# Mutations in a minibinder against ribosomal protein uL23

The target was large ribosomal subunit protein uL23 from Candidatus Roizmanbacteria.

Target sequence: MRVHNVIIKPIITEKALSQTARGLYVFEVDVKANKHMIKETIEKIFKDITVASVKTMVTHGKQKRVGRRMKTKQSPDTKKAYIYLSKGKIDIIPSSQ

Starting minibinder: GSHVREYVARHRGNIYWIYAFRDYLIVWENSDYGLRQLMPRKLSSAQEAERLAKEIALRIENQ

Modelled complex:
Amino acid sequence: MRVHNVIIKPIITEKALSQTARGLYVFEVDVKANKHMIKETIEKIFKDITVASVKTMVTHGKQKRVGRRMKTKQSPDTKKAYIYLSKGKIDIIPSSQ
Amino acid sequence: GSHVREYVARHRGNIYWIYAFRDYLIVWENSDYGLRQLMPRKLSSAQEAERLAKEIALRIENQ
């Protein structure tokens, strides 16, 4: 059985990066990850930070037909985690240096 | 339009997410130990950031 990767990658867009000024950070996470797992993993990965809260949102994949008369096949679902820090910051962009 | 370029490279089971955003180069490693930030840098231009991001991705793939 394979160990889950809770945090997959940062979400780097103009909107996501503008939100870091307010202590909000967005990551793509494993669809099966819950808020507790996400908080623990983020605090393990990054030093000197405290997560105040985590909000998650699932984006369901689009359905399309596959094969000749097939069942509809859905693209993989993805989950984003919106992570609010009460202490510290995550340097997604090295803007200070 | 979007000014973010994302490159993906894989080496020995690790995944490297490499971003060129404006004149920034951002590298993240995803391994069995989780996600870790590597090599964040501000470069002289967006073109230089994109060129180096692509070069890094190719070098990781070819190790």

All structures and effects were computed rather than measured, each effect by comparing predicted interfaces.

## Step 1: Q37->P

Binder Q37, on strand 4, hydrogen-bonded to the backbone of target D91 and I92. Proline improved predicted binding, and this design became the template, the basis for further mutation. P37 only grazed target F46 and D91, but binder Y19 and W28 gained contact with target P10 and F27, respectively, suggesting better-seated aromatic rings.

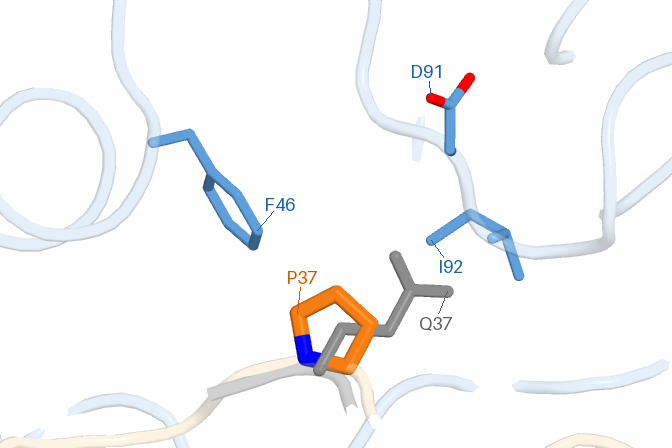
Q37->P (old side chain gray, new orange) with target F46, D91 and I92 (blue). Only one of the repeated predictions is pictured each time, with dashes for its possible hydrogen bonds; a bond that most other predictions lack is treated as absent in the text.

## Step 2: V4->A and P40->A

Binder loop residue V4 lay against target I12, and P40, on strand 4, against target P94. The calculation favored the double mutation, which became the template. Both alanines kept those contacts. Binder A4 and S2 formed backbone-to-backbone hydrogen bonds with target I12 and E14, respectively, while binder H3 met target T13 and binder E6 settled against target K9. A smaller residue 4 may have let the backbones pair, although neither mutation was tested alone.

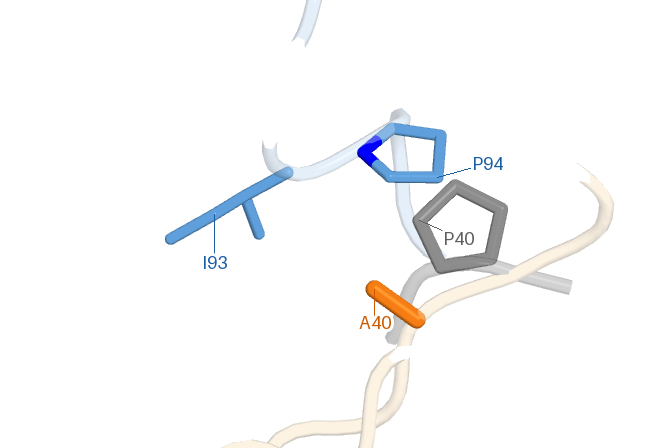
P40->A with target I93 and P94.

## Step 3: F21->S and L35->I

Binder F21, on strand 2, covered target I12, T13, E14 and L17; L35, on strand 4, touched target I8, K9, P10 and F27. Predicted affinity was much lower, and the template was kept. Serine scarcely reached target I12 and L17, while isoleucine rested on target I7 and K9. Losing the ring was a plausible cause, but this step could not separate the mutations.

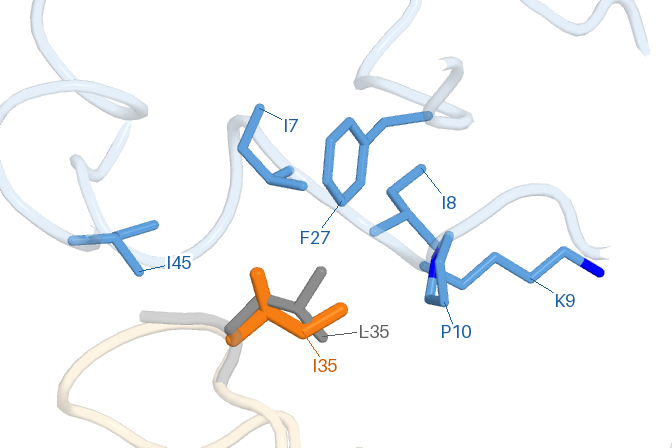
L35->I with target I7, I8, K9, P10, F27 and I45.

## Step 4: N30->V and D32->Y

On binder strand 3, N30 hydrogen-bonded to the backbone of target H4, I7 and I8, while loop residue D32 brushed target V3 and H4. The pair was strongly disfavored by the calculation and dropped. Tyrosine leaned on target H4, but valine hardly reached target I8, and binder W28 and L35 lost some packing. Valine's inability to replace the amide's hydrogen bonds may have contributed.

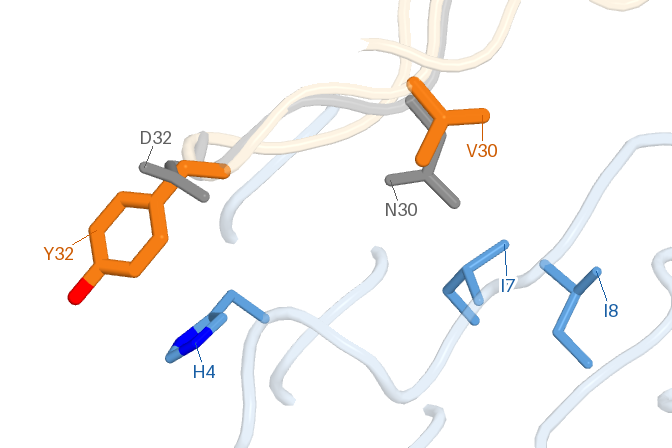
N30->V and D32->Y with target H4, I7 and I8.

## Step 5: Y24->M

Binder Y24, on strand 3, rested against target I93. Methionine left predicted binding essentially unchanged, so the template stood. It made only glancing contact with that isoleucine, suggesting that the tyrosine's packing contributed little.

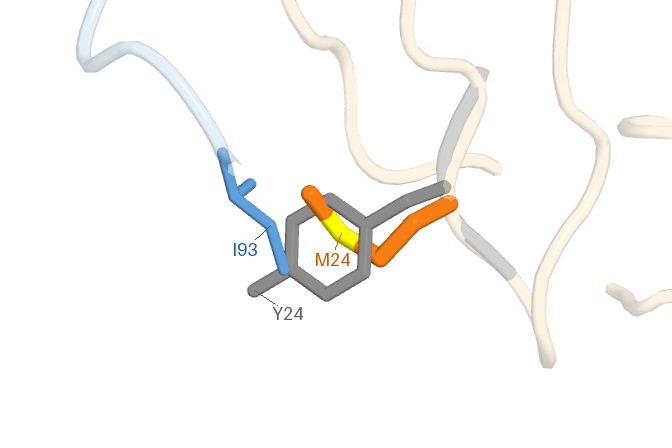
Y24->M with target I93.

## Step 6: L38->H

Binder L38, on strand 4, had no persistent target contact. Predicted affinity was similar with histidine, which was not adopted. It too stayed clear of the target, probably explaining the indifference.

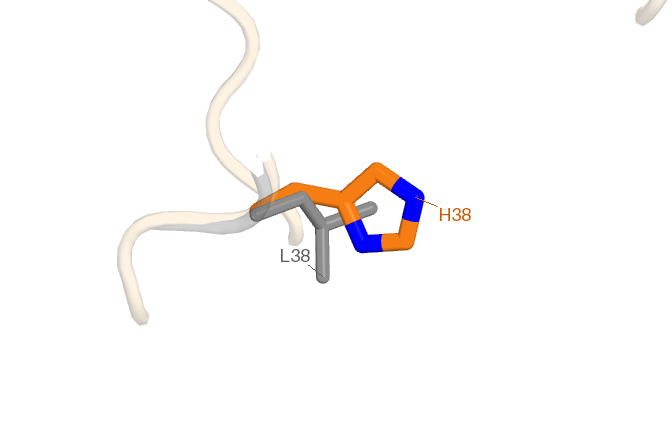
L38->H, with no target residue near enough to draw.

## Step 7: W17->I

On binder strand 2, W17 hydrogen-bonded to the backbone of target I8 and lay along target K9. The isoleucine variant was expected to be a weaker binder and was set aside. It preserved the lysine contact but lacked the indole NH, so the missing hydrogen bond was the likely cost.

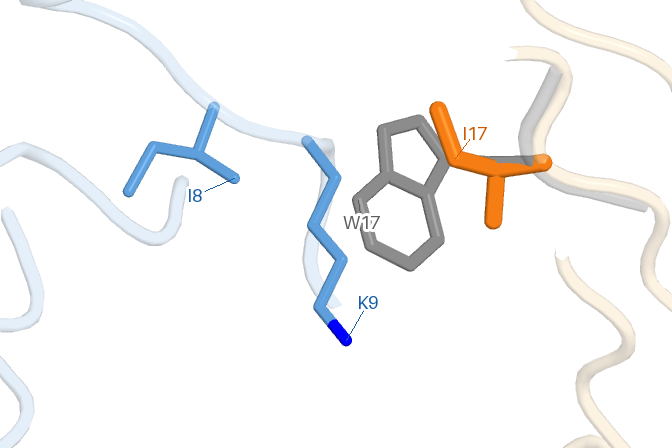
W17->I with target I8 and K9.

## Step 8: F21->A

Binder F21, spanning target I12, T13, E14 and L17, was now mutated alone. Predicted binding was sharply reduced, and phenylalanine stayed. Alanine merely skimmed target I12 and L17, and other losses included binder W28's hydrogen bond to the backbone of target I92. A methyl group was apparently too small to cover this patch.

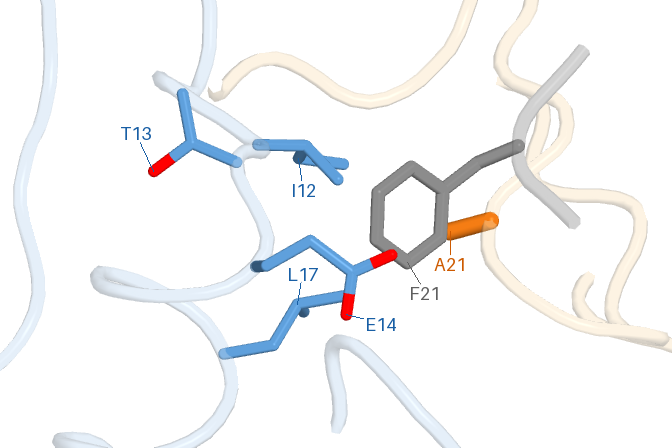
F21->A with target I12, T13, E14 and L17.

## Step 9: Y33->D

Binder loop residue Y33 lightly touched target V3 and I45. The calculation neither favored nor disfavored aspartate, leaving the template in place. The same faint contacts remained, consistent with a peripheral position that tolerated either ring or charge.

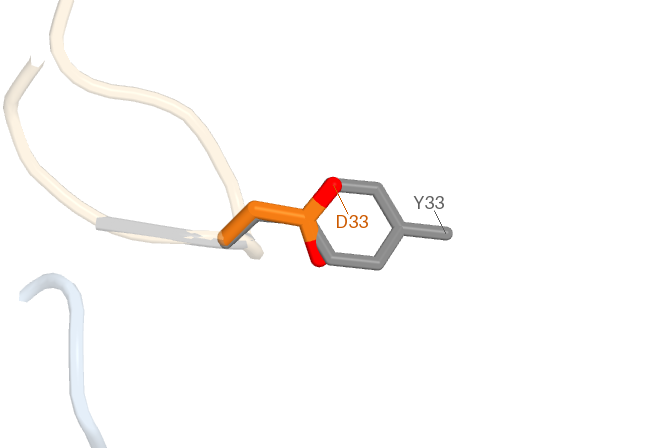
Y33->D, with no target residue close enough to show.

## Step 10: K54->R

K54, on the binder's helix, made no lasting contact with the target. Predicted binding was about the same with arginine, and lysine was retained. The mutation conserved the charge and added no contact, so presumably left the interface undisturbed.

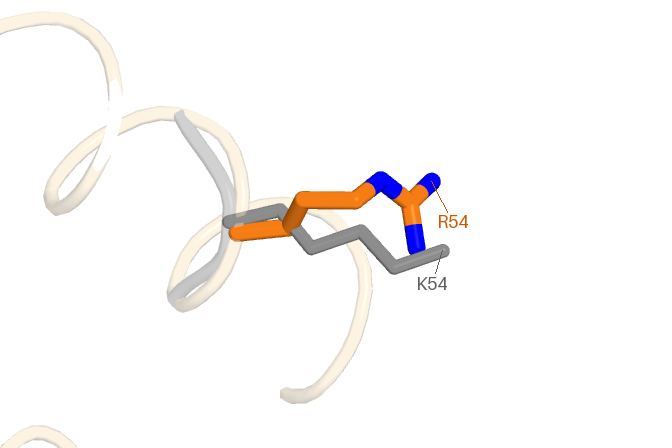
K54->R, with no target residue within drawing range.

## Step 11: D32->L

Binder loop residue D32 sat just within reach of target V3 and H4. Leucine made little difference to predicted affinity and was not kept. It grazed those residues and target R2. The aspartate thus seemed dispensable, pointing toward N30->V in step 4 without clearing the bulkier tyrosine.

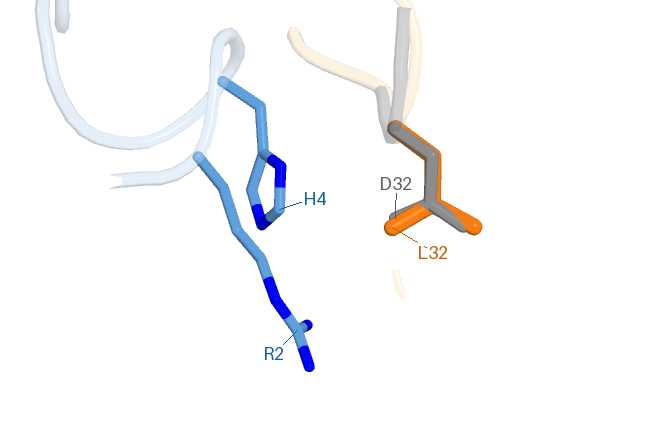
D32->L with target R2 and H4.

## Step 12: F21->V and S31->A

Binder F21 lay across target I12, T13, E14 and L17, while loop residue S31 brushed target H4. A much weaker binder was expected from this pair, and neither mutation was retained. Alanine lost contact, whereas valine still reached target I12, E14 and L17. However, the backbone pairing of binder S2 and A4 disappeared, as did binder H3's packing. The ring may have supported that segment, though S31->A could have contributed.

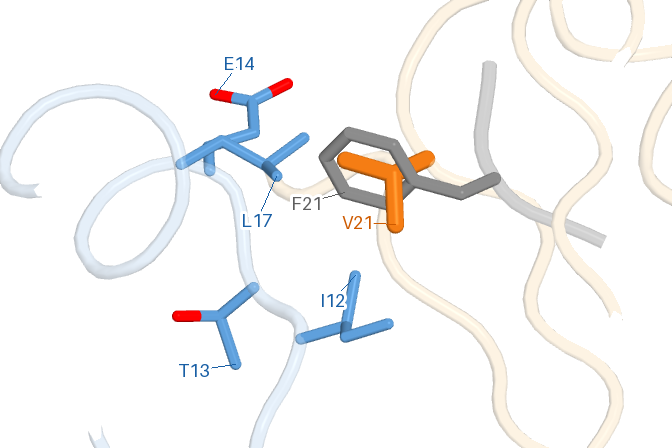
F21->V with target I12, T13, E14 and L17.

## Step 13: L35->V

Binder L35 nestled against target I8, K9, P10 and F27. With valine, predicted binding was effectively unchanged, and the template remained. The shorter side chain engaged only target I7, suggesting that leucine's broader contacts were not essential.

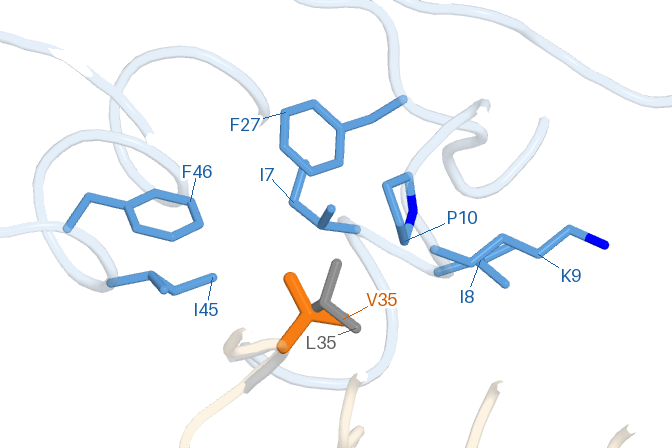
L35->V with target I7, I8, K9, P10, F27, I45 and F46.

## Step 14: N30->M

The amide of binder N30 bonded to the backbone of target H4, I7 and I8. Methionine gave lower predicted affinity and was discarded. It lay against target I8 without those hydrogen bonds, while contacts elsewhere were both gained and lost. As with valine, nonpolar contact seemed a poor substitute for satisfying the target's polar backbone.

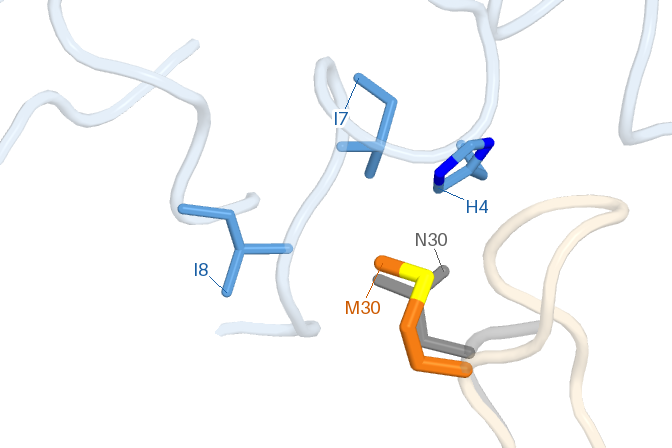
N30->M with target H4, I7 and I8.

## Step 15: L35->M

Methionine next replaced binder L35, which adjoined target I8, K9, P10 and F27. The calculation strongly disfavored it, so leucine stayed. M35 contacted target I7, K9 and F27, while binder W28 lost its hydrogen bond and binder E6 and P37 lost packing. Since valine was tolerated, the longer chain may have displaced the binder, although the contacts did not fully explain so large an effect.

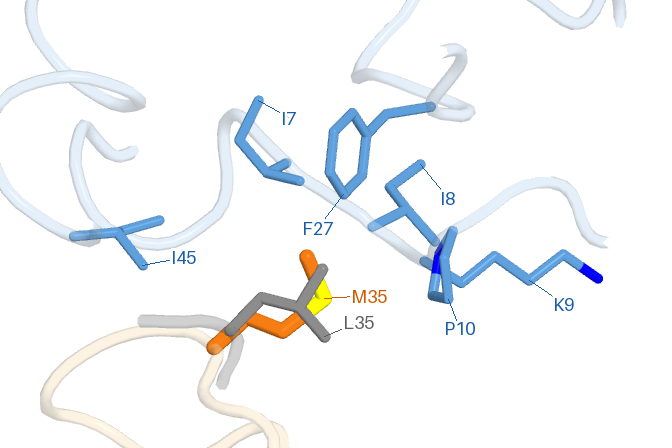
L35->M with target I7, I8, K9, P10, F27 and I45.

## Step 16: E6->T

Binder E6, on strand 1, lay against target K9 and formed a salt bridge with it. Predicted affinity hardly moved, and the template was kept. Threonine only brushed the lysine, while binder W17 gained packing against target I8. The bridge may have been worth little, as is common where water competes for charges.

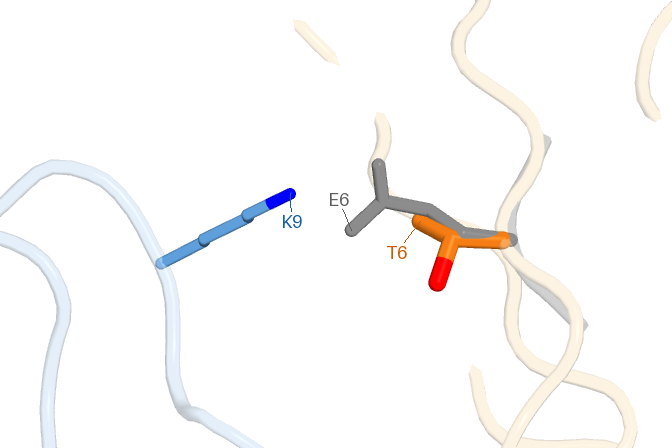
E6->T with target K9.

## Step 17: R22->H and K42->E

Binder loop residue R22 formed a salt bridge with target E14, and K42, on strand 4, grazed target S96. Together the mutations left predicted binding about unchanged and were not carried forward. Histidine hydrogen-bonded to target E14, perhaps standing in for the bridge, while binder E42 made no stable contact.

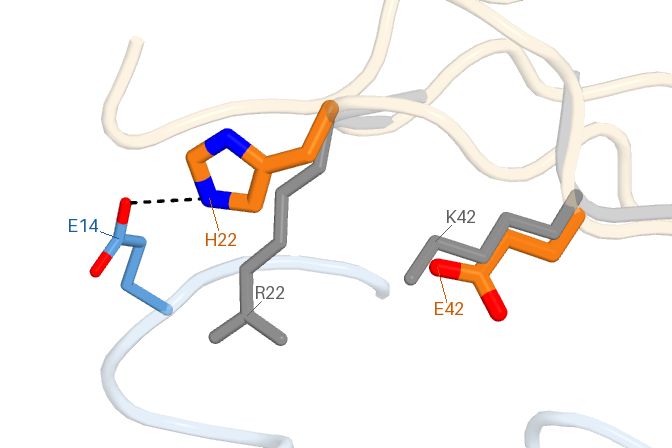
R22->H and K42->E with target E14.

## Step 18: R22->K

Binder R22, the charge partner of target E14, was then mutated alone. The lysine variant was expected to bind about equally well, and the template stood. Lysine kept the salt bridge and lay against the glutamate, suggesting that either cation sufficed. A new backbone hydrogen bond between binder A40 and target S96 brought no evident benefit.

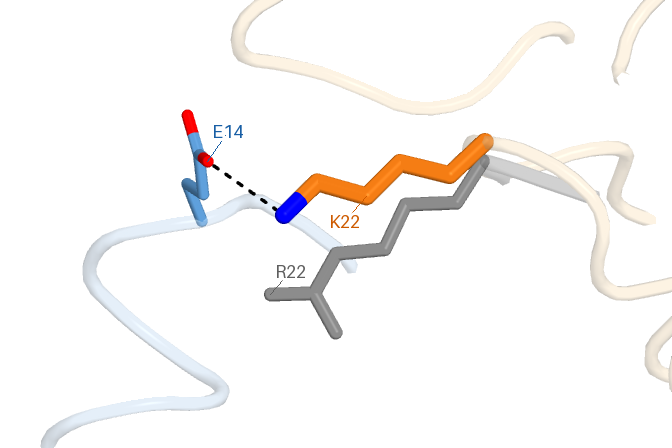
R22->K with target E14.

## The final design and the target's preferences

The best design was the template from step 2, carrying V4->A, Q37->P and P40->A. Its predicted binding was greatly improved over the start, and its interface was confidently modelled.

Final sequence: GSHAREYVARHRGNIYWIYAFRDYLIVWENSDYGLRPLMARKLSSAQEAERLAKEIALRIENQ

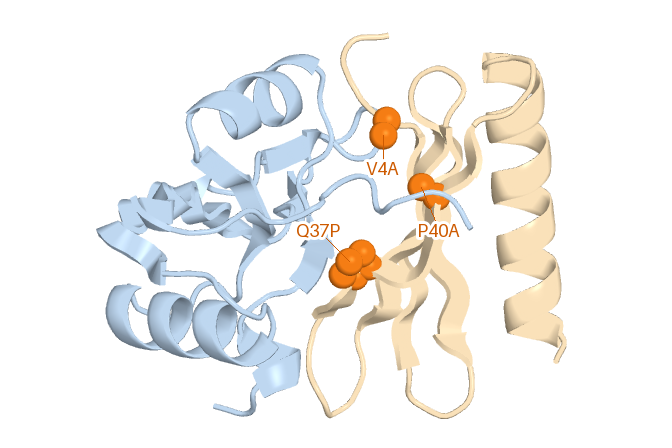
The final complex, with the target pale blue, the binder pale orange and the mutated side chains as orange spheres.

The predictions favored a binder that covered the target's nonpolar patches and hydrogen-bonded to its backbone. The clearest preferences were a large aromatic side chain at binder position 21, over target I12 and L17, and an amide at 30 and an indole at 17, both reaching the backbone around target I8. Binder Y19, I26 and W28 added nonpolar contact but were never varied. Proline was favored at binder position 37, as were alanines at 4 and 40 together, accompanied by backbone pairing with target I12 and E14.

The calculations argued against shrinking binder F21, making N30 or W17 aliphatic, and placing methionine at 35, where leucine or valine served. They were largely indifferent to the substitutions tried at binder positions 6, 22, 24, 33, 38, 42 and 54, and to leucine at 32.